# A minibinder at the strand edge of a Parcubacteria nuclease domain

The target was a Phage-Barnase-EndoU-ColicinE5/D-RelE like nuclease 3 domain-containing protein from the Parcubacteria group, possibly represented here by a single domain. Its site centred on an exposed β-strand edge, with nonpolar side chains toward one end and polar and charged groups nearby.

Target sequence: MLQYVYYHAYIRGTPKRGPIVITHGQLCKVKPSLLKELNKQINFVDRWVYLSTKALKHIHDRHIFDKNSPDDFKIILDSLTQIIKYPDEVRKNHKSKRGDFLFIKKINNYTYYVSLEVINASNLDVVSASVTGTKYIEKLLLLWSWDPANPPS

Starting minibinder, 69 residues: LSEEQRREIRRGRRVAIRDALAELRGRGYDVSEADLNVSVHVDEREGTFAYEIRVPNPREAPPGQAALQ

The two are predicted to dock like this:
């Protein structure tokens, strides 16, 4: 909620001159069971996922200006914490220059991801979020799944 | 505030300041920690902290600062 308020102020009212405002704050916690699996990859000190105005602006610009998909942006904003807290799958993001993990959830017949990056060896930060095709996702290493019939390798 | 919460705020504040400085310098601003006005916002309902970092009078770095030019 607080990040959403600062997103609106940042996007709509960011002048070339005058005061600059940057927000970086706790969004939600990763579930303990999921954190246990992620700790096999890196040793986390806490479970907080952080969201910044920079990340929100990136997600907004990608969907509004690049994709012309404002409906997907709205779904992502409304679902961001649910995708992180209750993903269907988590995969290693080894095909991208930024982001360590993809948290993946199917919403309304479409597949969405949130890309998270490890910062300071102990915290997760939102890098990006988008709708995706399942063929791209299936190529990535599965680290965790809600469905026990589809175990990670 | 509990001792654990105070430690969490200190840690989060350091991270937010470092990231803000890196972002501002990447935009070409001449900025130090002393130029930042940092506010901590507590969402008591969610139990979360957010760090609002304001730069009231941002100053661009001099163009001749880099010896590469």
């Amino acid at each position: 909620m607080l990040q959403y308020v600062y997103y609106h102020a940042y996007i709509r009212g960011t002048p070339k001159r005058g005061p600059i405002v940057i927000t970086h704050g706790q969004l939600c916690k990763v579930k303990p069971s999921l954190l246990k699996e992620l700790n096999k990859q890196i040793n986390f000190v806490d479970r907080w996922v952080y969201l910044s105005t920079k990340a929100l602006k990136h997600i907004h610009d990608r969907h509004i200006f690049d994709k012309n998909s404002p409906d997907d942006f709205k779904i992502i904003l409304d679902s961001l914490t649910q995708i992180i807290k209750y993903p269907d799958e988590v995969r290693k993001n080894h095909k991208s220059k930024r982001g360590d993990f993809l948290f993946i959830k199917k919403i309304n017949n479409y597949t969405y991801y949130v890309s998270l990056e490890v910062i300071n060896a102990s915290n997760l930060d939102v890098v990006s979020a988008s709708v995706t095709g399942t063929k791209y996702i299936e190529k990535l290493l599965l680290l965790w799944s809600w469905d026990p019939a589809n175990p990670p390798s | 505030l509990s001792e654990e919460q105070r430690r969490e705020i200190r840690r989060g504040r350091r991270v937010a300041i470092r990231d803000a400085l890196a972002e501002l310098r990447g935009r070409g601003y001449d900025v130090s920690e002393a130029d930042l006005n940092v506010s901590v916002h507590v969402d008591e309902r969610e139990g979360t902290f957010a760090y609002e970092i304001r730069v009231p009078n941002p100053r661009e770095a001099p163009p001749g600062q880099a010896a590469l030019q």

All structures and binding changes described here were predicted by computer, and none was measured at the bench.

The binder's second strand paired with the target edge, its Phe49, Tyr51, Ile53 and Val55 making backbone hydrogen bonds to target Gln26, His24, Ile22 and Ile20, respectively. The binder's helix lay alongside, covering target Ile20, Ile22 and His24 and passing near target Asp46 and Asp125. This starting design served as the first running best.

## Pro58→Met

Weaker binding to the target was computed for Pro58→Met, and the edit was dropped. The proline, in the loop after the binder's second strand, had rested against target Gly18 and Ile20, whereas the methionine design could not be placed with confidence. Proline restricts the backbone, so its loss may have loosened the loop.

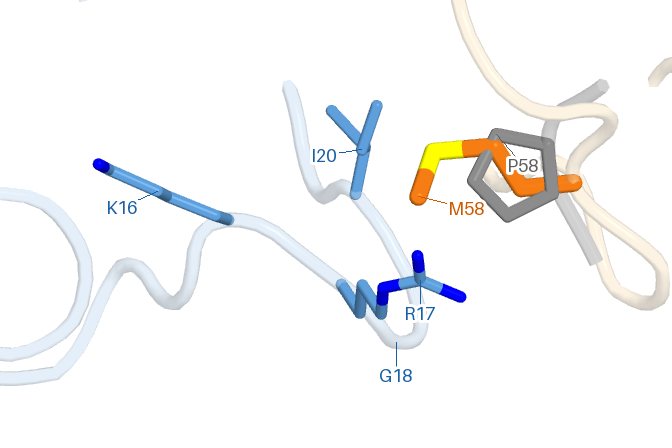
Pro58→Met laid onto the earlier pose near target Gly18 and Ile20, with the old side chain gray, the new one orange and target residues blue. Each close-up shows one of several predicted models, with close polar atoms joined by dashes; the text counts only contacts that most of the models share.

## Tyr29→Phe

Predicted binding under Tyr29→Phe was preserved, and the running best stood. Either ring at this binder loop position lay against target Ile20, suggesting that the hydroxyl was dispensable. Elsewhere, binder Glu46 gained a hydrogen bond to the backbone of target Met1, while binder Arg18 lost one to target Asn120.

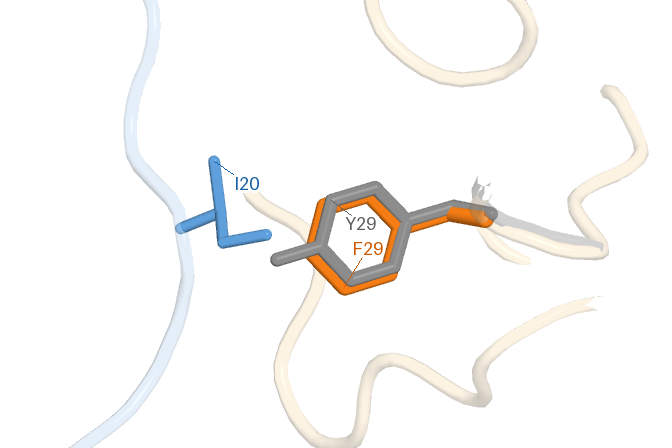
Tyr29→Phe beside target Ile20, with the old binder laid onto the new pose.

## Arg27→Tyr

Binding was evaluated for Arg27→Tyr, which hurt it in the prediction and was not kept. The arginine, on the binder's helix, had only grazed target Ile20. An aromatic ring can cover such a nonpolar side chain, but no reliable pose emerged, and the faint original contact did not explain the loss.

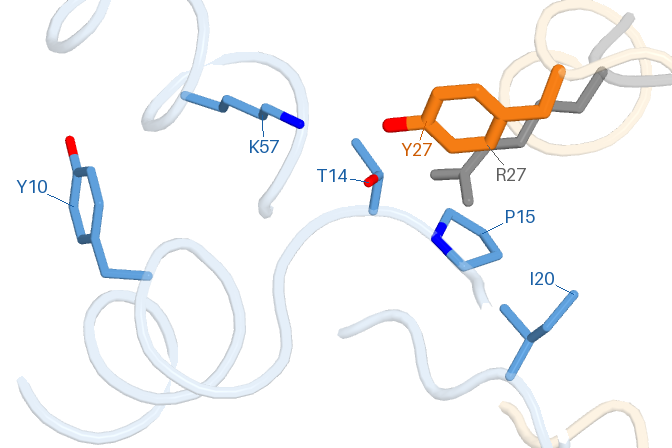
Arg27→Tyr near target Tyr10, Pro15 and Ile20.

## Glu23→Leu

With Glu23→Leu in place, modelled binding was weaker than for the running best, so glutamate stayed. This binder helix residue had leaned on target Ile22 and Lys54; with leucine, the arrangement of the complex became uncertain. Glutamate may suit this mixed surface by offering methylene groups to the isoleucine and a negative charge near the lysine.

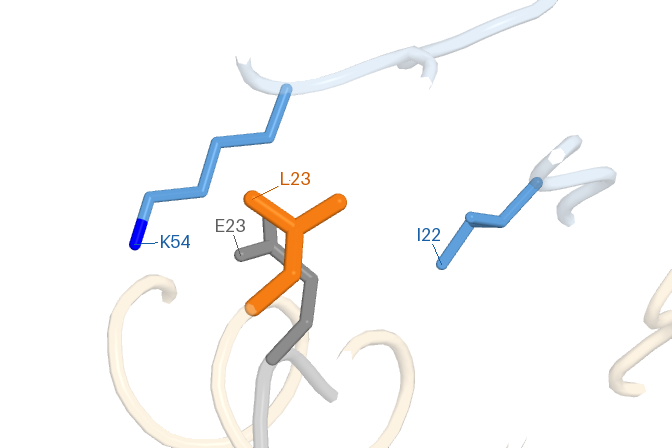
Glu23→Leu with target Ile22 and Lys54.

## Glu52→Met

The calculation for Glu52→Met gave weaker binding, and the edit was set aside. Glutamate on the binder's pairing strand had contacted target Val21. Although methionine is a reasonable partner for valine, the design had no dependable pose, hinting that this position needed a polar group as well.

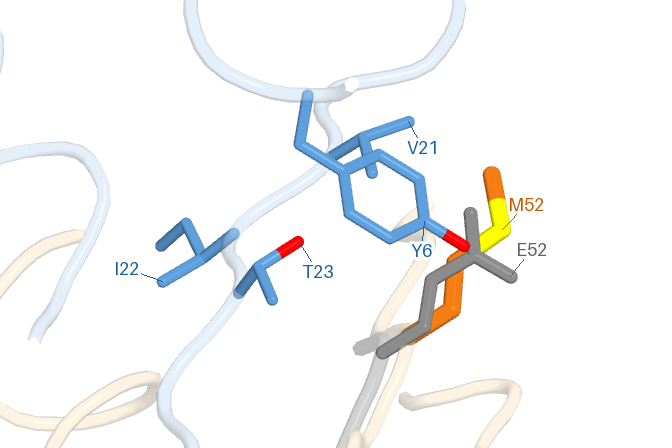
Glu52→Met superimposed on the earlier pose near target Tyr6, Val21 and Thr23.

## Arg27→Leu

Binding under Arg27→Leu was predicted to be impaired, and arginine was retained. Leucine is well suited to helices and could in principle have extended the marginal contact with target Ile20, yet the binder's placement was uncertain. The earlier loss therefore seemed not to be peculiar to tyrosine.

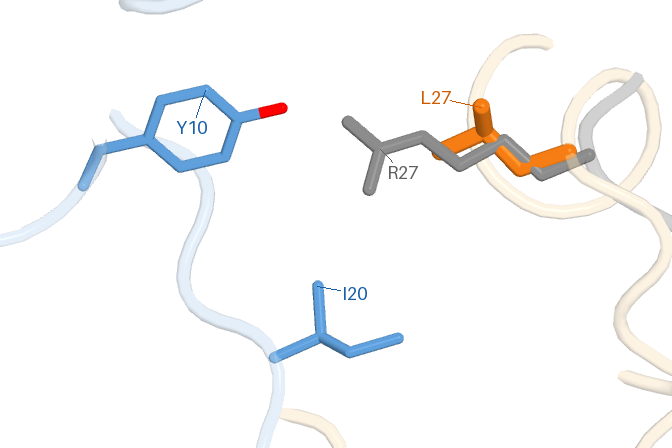
Arg27→Leu laid onto the earlier pose beside target Tyr10 and Ile20.

## Phe49→Trp

Evaluation of Phe49→Trp showed that it hurt computed binding, and it was discarded. On the binder's pairing strand, phenylalanine had hydrogen-bonded to target Gln26 through its backbone and also packed against that residue. The tryptophan design lacked a trustworthy pose, perhaps because the larger indole was hard to accommodate.

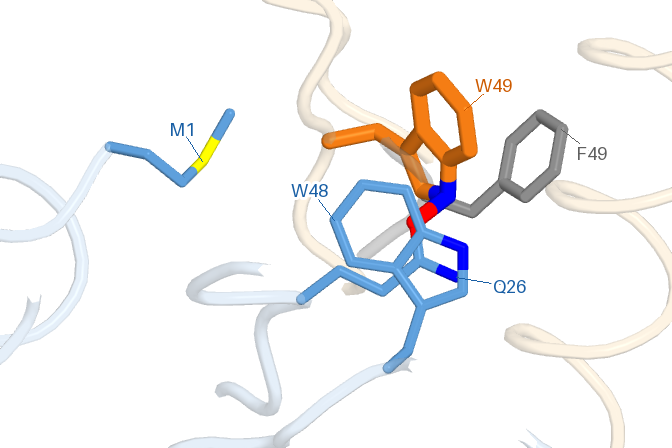
Phe49→Trp among target Met1, Gln26 and Trp48.

## Phe49→Ser

With Phe49→Ser in place, predicted binding was about the same as for the running best, which remained unchanged. Serine gave up the packing against target Gln26 but kept the backbone hydrogen bonds, implying that the ring was not essential. Binder Glu8 lost its hydrogen bond to target Gln26, and binder Arg18 switched from target Asn120 to Ser122.

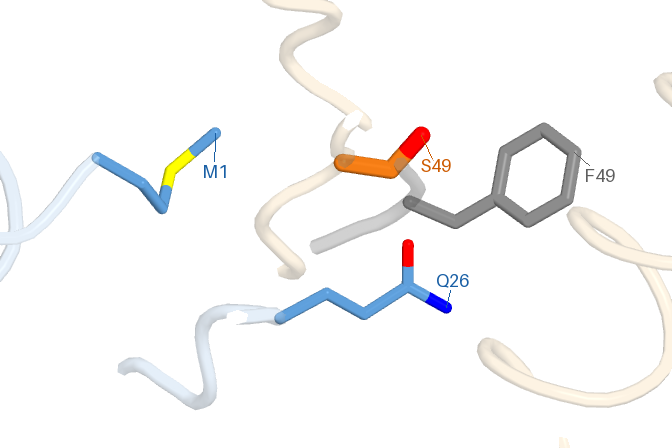
Phe49→Ser with target Met1 and Gln26.

## Leu24→Trp

Weaker binding was computed for Leu24→Trp, which was not adopted. Leucine had reached from the binder's helix to target Ile20 and Ile22, a natural match of aliphatic side chains. Tryptophan left the complex poorly defined, plausibly because it overfilled the space between helix and strand.

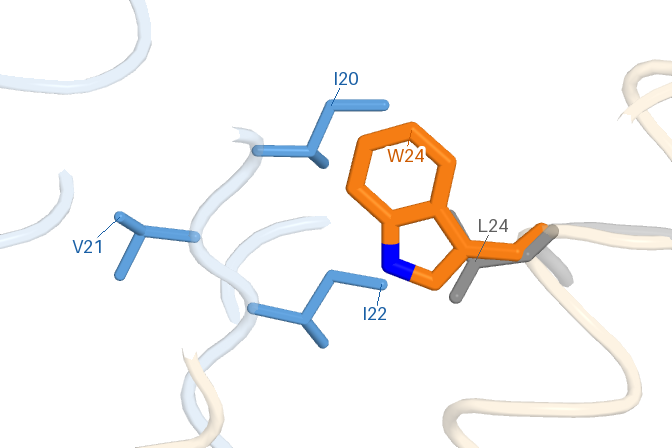
Leu24→Trp superimposed on the earlier pose at target Ile20, Val21 and Ile22.

## Arg27→Phe

Modelled binding under Arg27→Phe was impaired, and the edit was rejected. The arginine's light touch on target Ile20 again gave way to an uncertain pose. Since tyrosine, leucine and phenylalanine all fared worse, arginine's charge or polarity may have mattered in a way the contacts did not reveal.

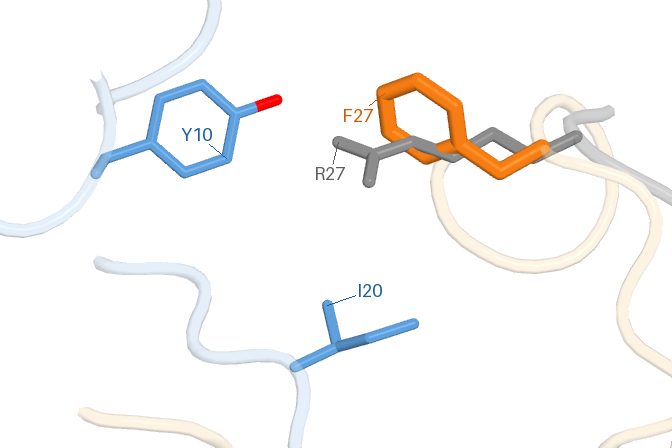
Arg27→Phe laid onto the earlier pose near target Tyr10 and Ile20.

## Glu8→Ala

Binding was evaluated for Glu8→Ala, which was predicted to hurt it and went no further. Early in the binder's helix, glutamate had hydrogen-bonded to target Gln26 and Trp48. The alanine design could not be positioned reliably; it lacked both the carboxylate and the reach, and either loss might have been responsible.

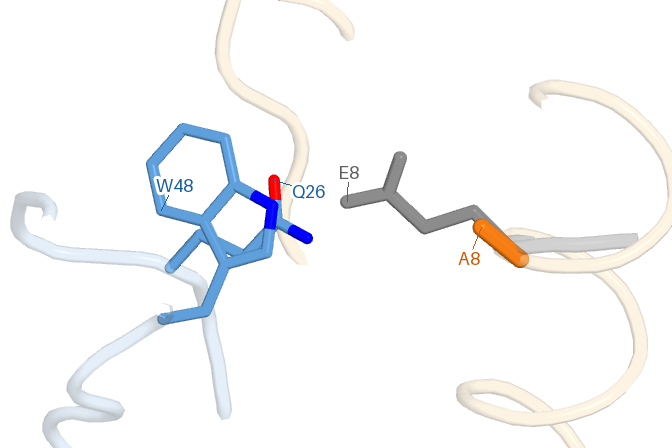
Glu8→Ala overlaid on the earlier pose with target Gln26 and Trp48.

## Phe49→Asp

With Phe49→Asp in place, binding was expected to be weaker than for the running best, and phenylalanine stayed. No convincing pose remained in which to trace the contacts with target Gln26. Because serine had been tolerated, the likelier cause was aspartate's charge or its low preference for strands, rather than removal of the ring.

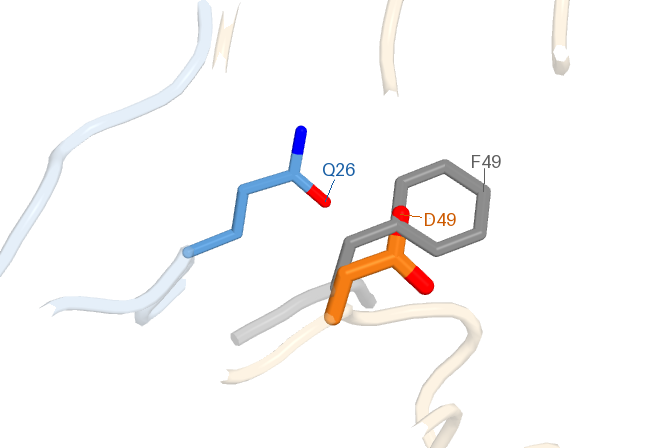
Phe49→Asp beside target Gln26.

## Tyr29→Trp

The calculation for Tyr29→Trp gave weaker binding, so the edit was dropped. Tyrosine had lain against target Ile20, while tryptophan left the binder's position in doubt. Together with the tolerated phenylalanine, this suggested that the binder's loop accommodated a single ring better than a fused pair.

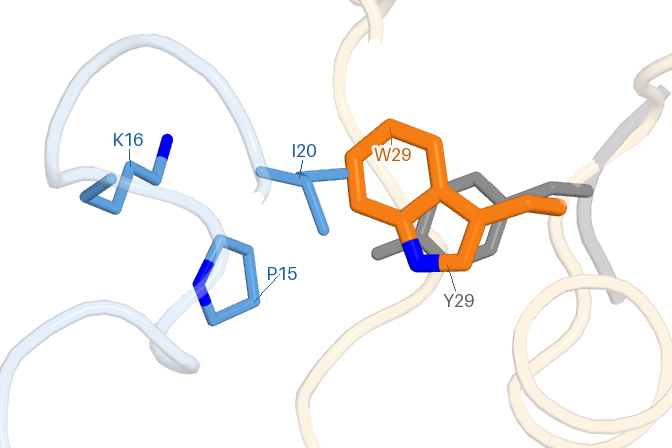
Tyr29→Trp near target Pro15, Lys16 and Ile20.

## Glu8→Leu

Computed binding under Glu8→Leu was preserved, leaving the starting design as the running best. Leucine lost the hydrogen bonds to target Gln26 and Trp48 and merely brushed target Asp46, while binder Glu52 gained contact with target Thr23. Those bonds thus appeared dispensable, and alanine's shortcoming may have been its size.

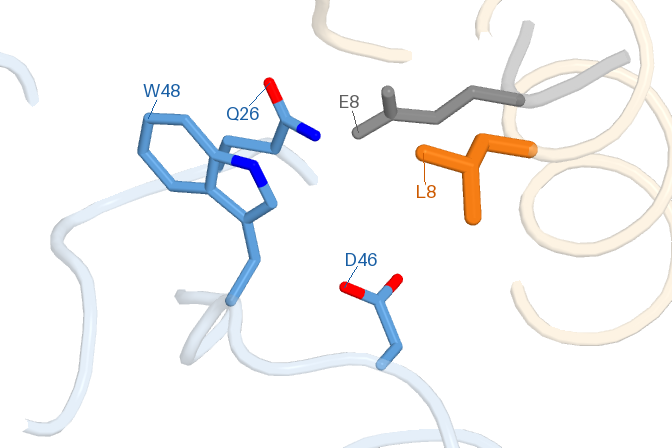
Glu8→Leu with target Gln26, Asp46 and Trp48.

## Asp19→Lys

Binding was evaluated for Asp19→Lys, which helped it greatly in the prediction, and this design became the running best. Aspartate on the binder's helix had held a negative charge close to target Asp125. Lysine instead formed a salt bridge with that residue and packed against target His24 and Ile119. The gain probably came from turning repulsion into attraction, with the longer side chain adding nonpolar contact.

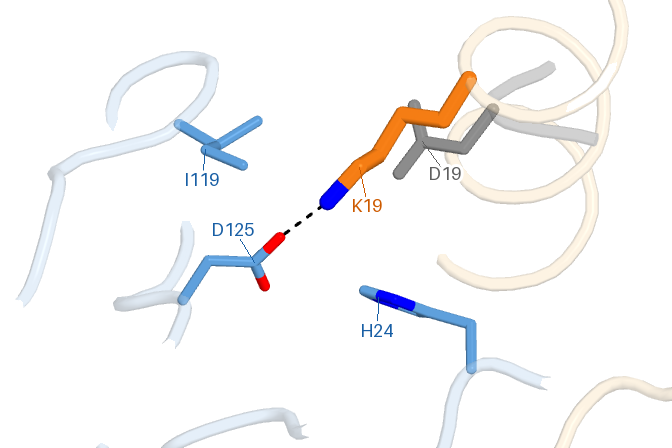
Asp19→Lys with target His24, Ile119 and Asp125.

## Tyr51→His

With Tyr51→His in place, predicted binding was stronger than for the running best, and the edit was carried forward with Lys19. Both residues made the same backbone hydrogen bond from the binder's strand to target His24. Nearby, binder Glu52 exchanged a hydrogen bond to target His8 for one to target Tyr4, and binder Lys19 lost its packing against target His24. The smaller ring may have let the interface settle differently, though the contacts gave no clear explanation.

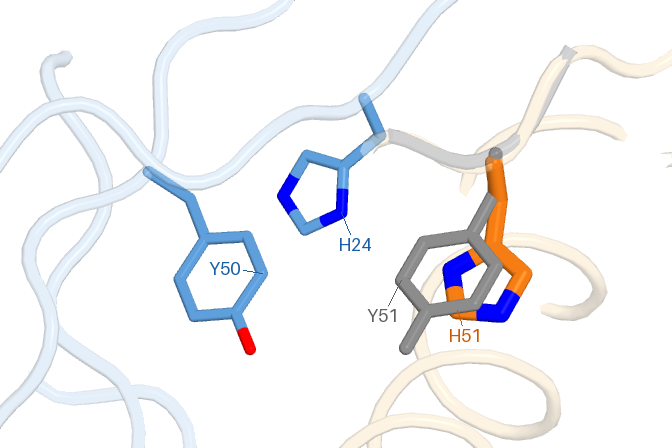
Tyr51→His near target His24 and Tyr50.

## Phe49→Tyr

Essentially unaltered binding was computed for Phe49→Tyr, which was not taken up. Tyrosine maintained strand pairing and packing with target Gln26, although a further backbone hydrogen bond to that residue disappeared. It also packed against and hydrogen-bonded to target Tyr50, new contacts that brought no evident net benefit.

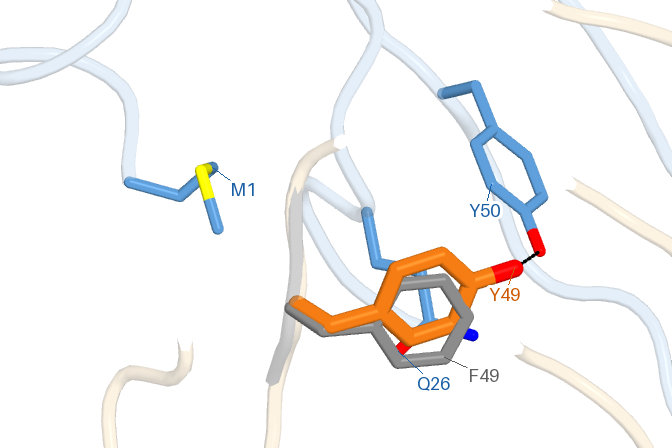
Phe49→Tyr among target Met1, Gln26 and Tyr50.

## Pro56→Glu

Modelled binding under Pro56→Glu was improved, and the edit joined Lys19 and His51 in the running best. In the loop just beyond the binder's pairing strand, proline had skimmed target Gly18 and Pro19, and glutamate only skimmed the latter. Binder Arg54, however, now packed against target Pro19. The benefit may have been indirect, with a freer backbone letting the end of the strand fit more closely.

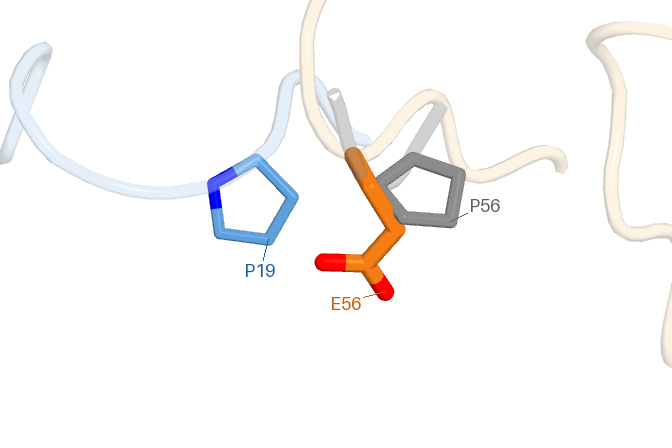
Pro56→Glu beside target Pro19.

## Arg54→Gly

Evaluation of Arg54→Gly showed that it hurt predicted binding, so arginine was kept. Glycine removed a positive charge from the binder's strand near target Arg12, but it also gave up the packing against target Pro19 and made only glancing contact with target Ile20. Lost packing and a more flexible strand probably outweighed any relief of repulsion.

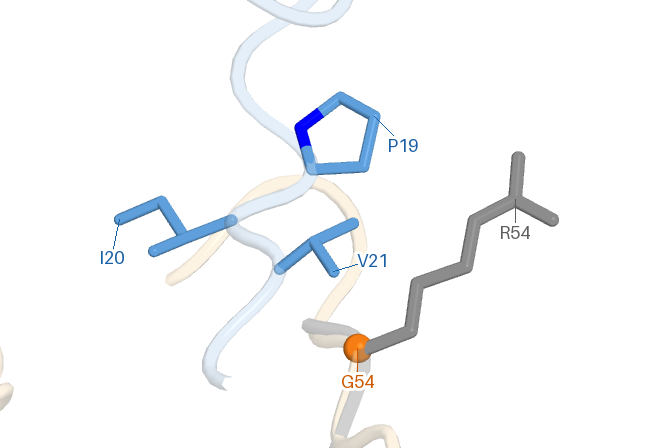
Arg54→Gly near target Pro19, Ile20 and Val21.

## Asp19→Lys/Tyr51→His/Pro56→Glu

The best design overall carried Asp19→Lys/Tyr51→His/Pro56→Glu. It was predicted to bind far better than the starting design, with a confidently modelled interface in which binder Lys19 formed salt bridges to target Glu117 and Asp125.

Final sequence: LSEEQRREIRRGRRVAIRKALAELRGRGYDVSEADLNVSVHVDEREGTFAHEIRVENPREAPPGQAALQ

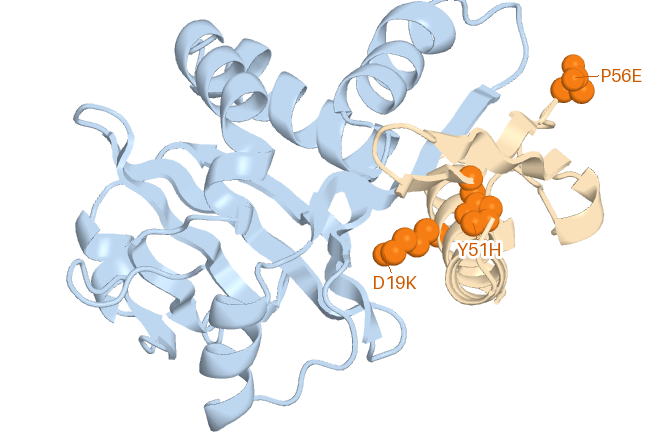
The whole final complex, with the target pale blue, the binder pale orange and side chains that differ from the start as orange spheres.

## What the target wanted from a binder

The predictions favored a binder that paired a strand with the target edge from Ile20 to Gln26, through the backbone of binder positions 49, 51, 53 and 55. Binder Ala16, Ala20, Leu24, Tyr29 and Pro58 covered target His24, Ile22 and Ile20. The clearest preference was for lysine at binder position 19, a long, positively charged side chain facing target Glu117 and Asp125. Histidine at binder position 51 and glutamate at 56 were also favored, for less certain reasons.

Some binder positions allowed a choice: glutamate or leucine at 8, tyrosine or phenylalanine at 29, and phenylalanine, tyrosine or serine at 49. The predictions disfavored tryptophan at binder positions 24, 29 and 49, aspartate at 49, alanine at 8, glycine at 54 and methionine at 58. They also went against every more hydrophobic replacement tried for binder Glu23, Arg27 and Glu52, even though each lay beside a nonpolar target residue. On this surface, they rewarded matching the acidic patch while preserving the strand pairing and its compact packing.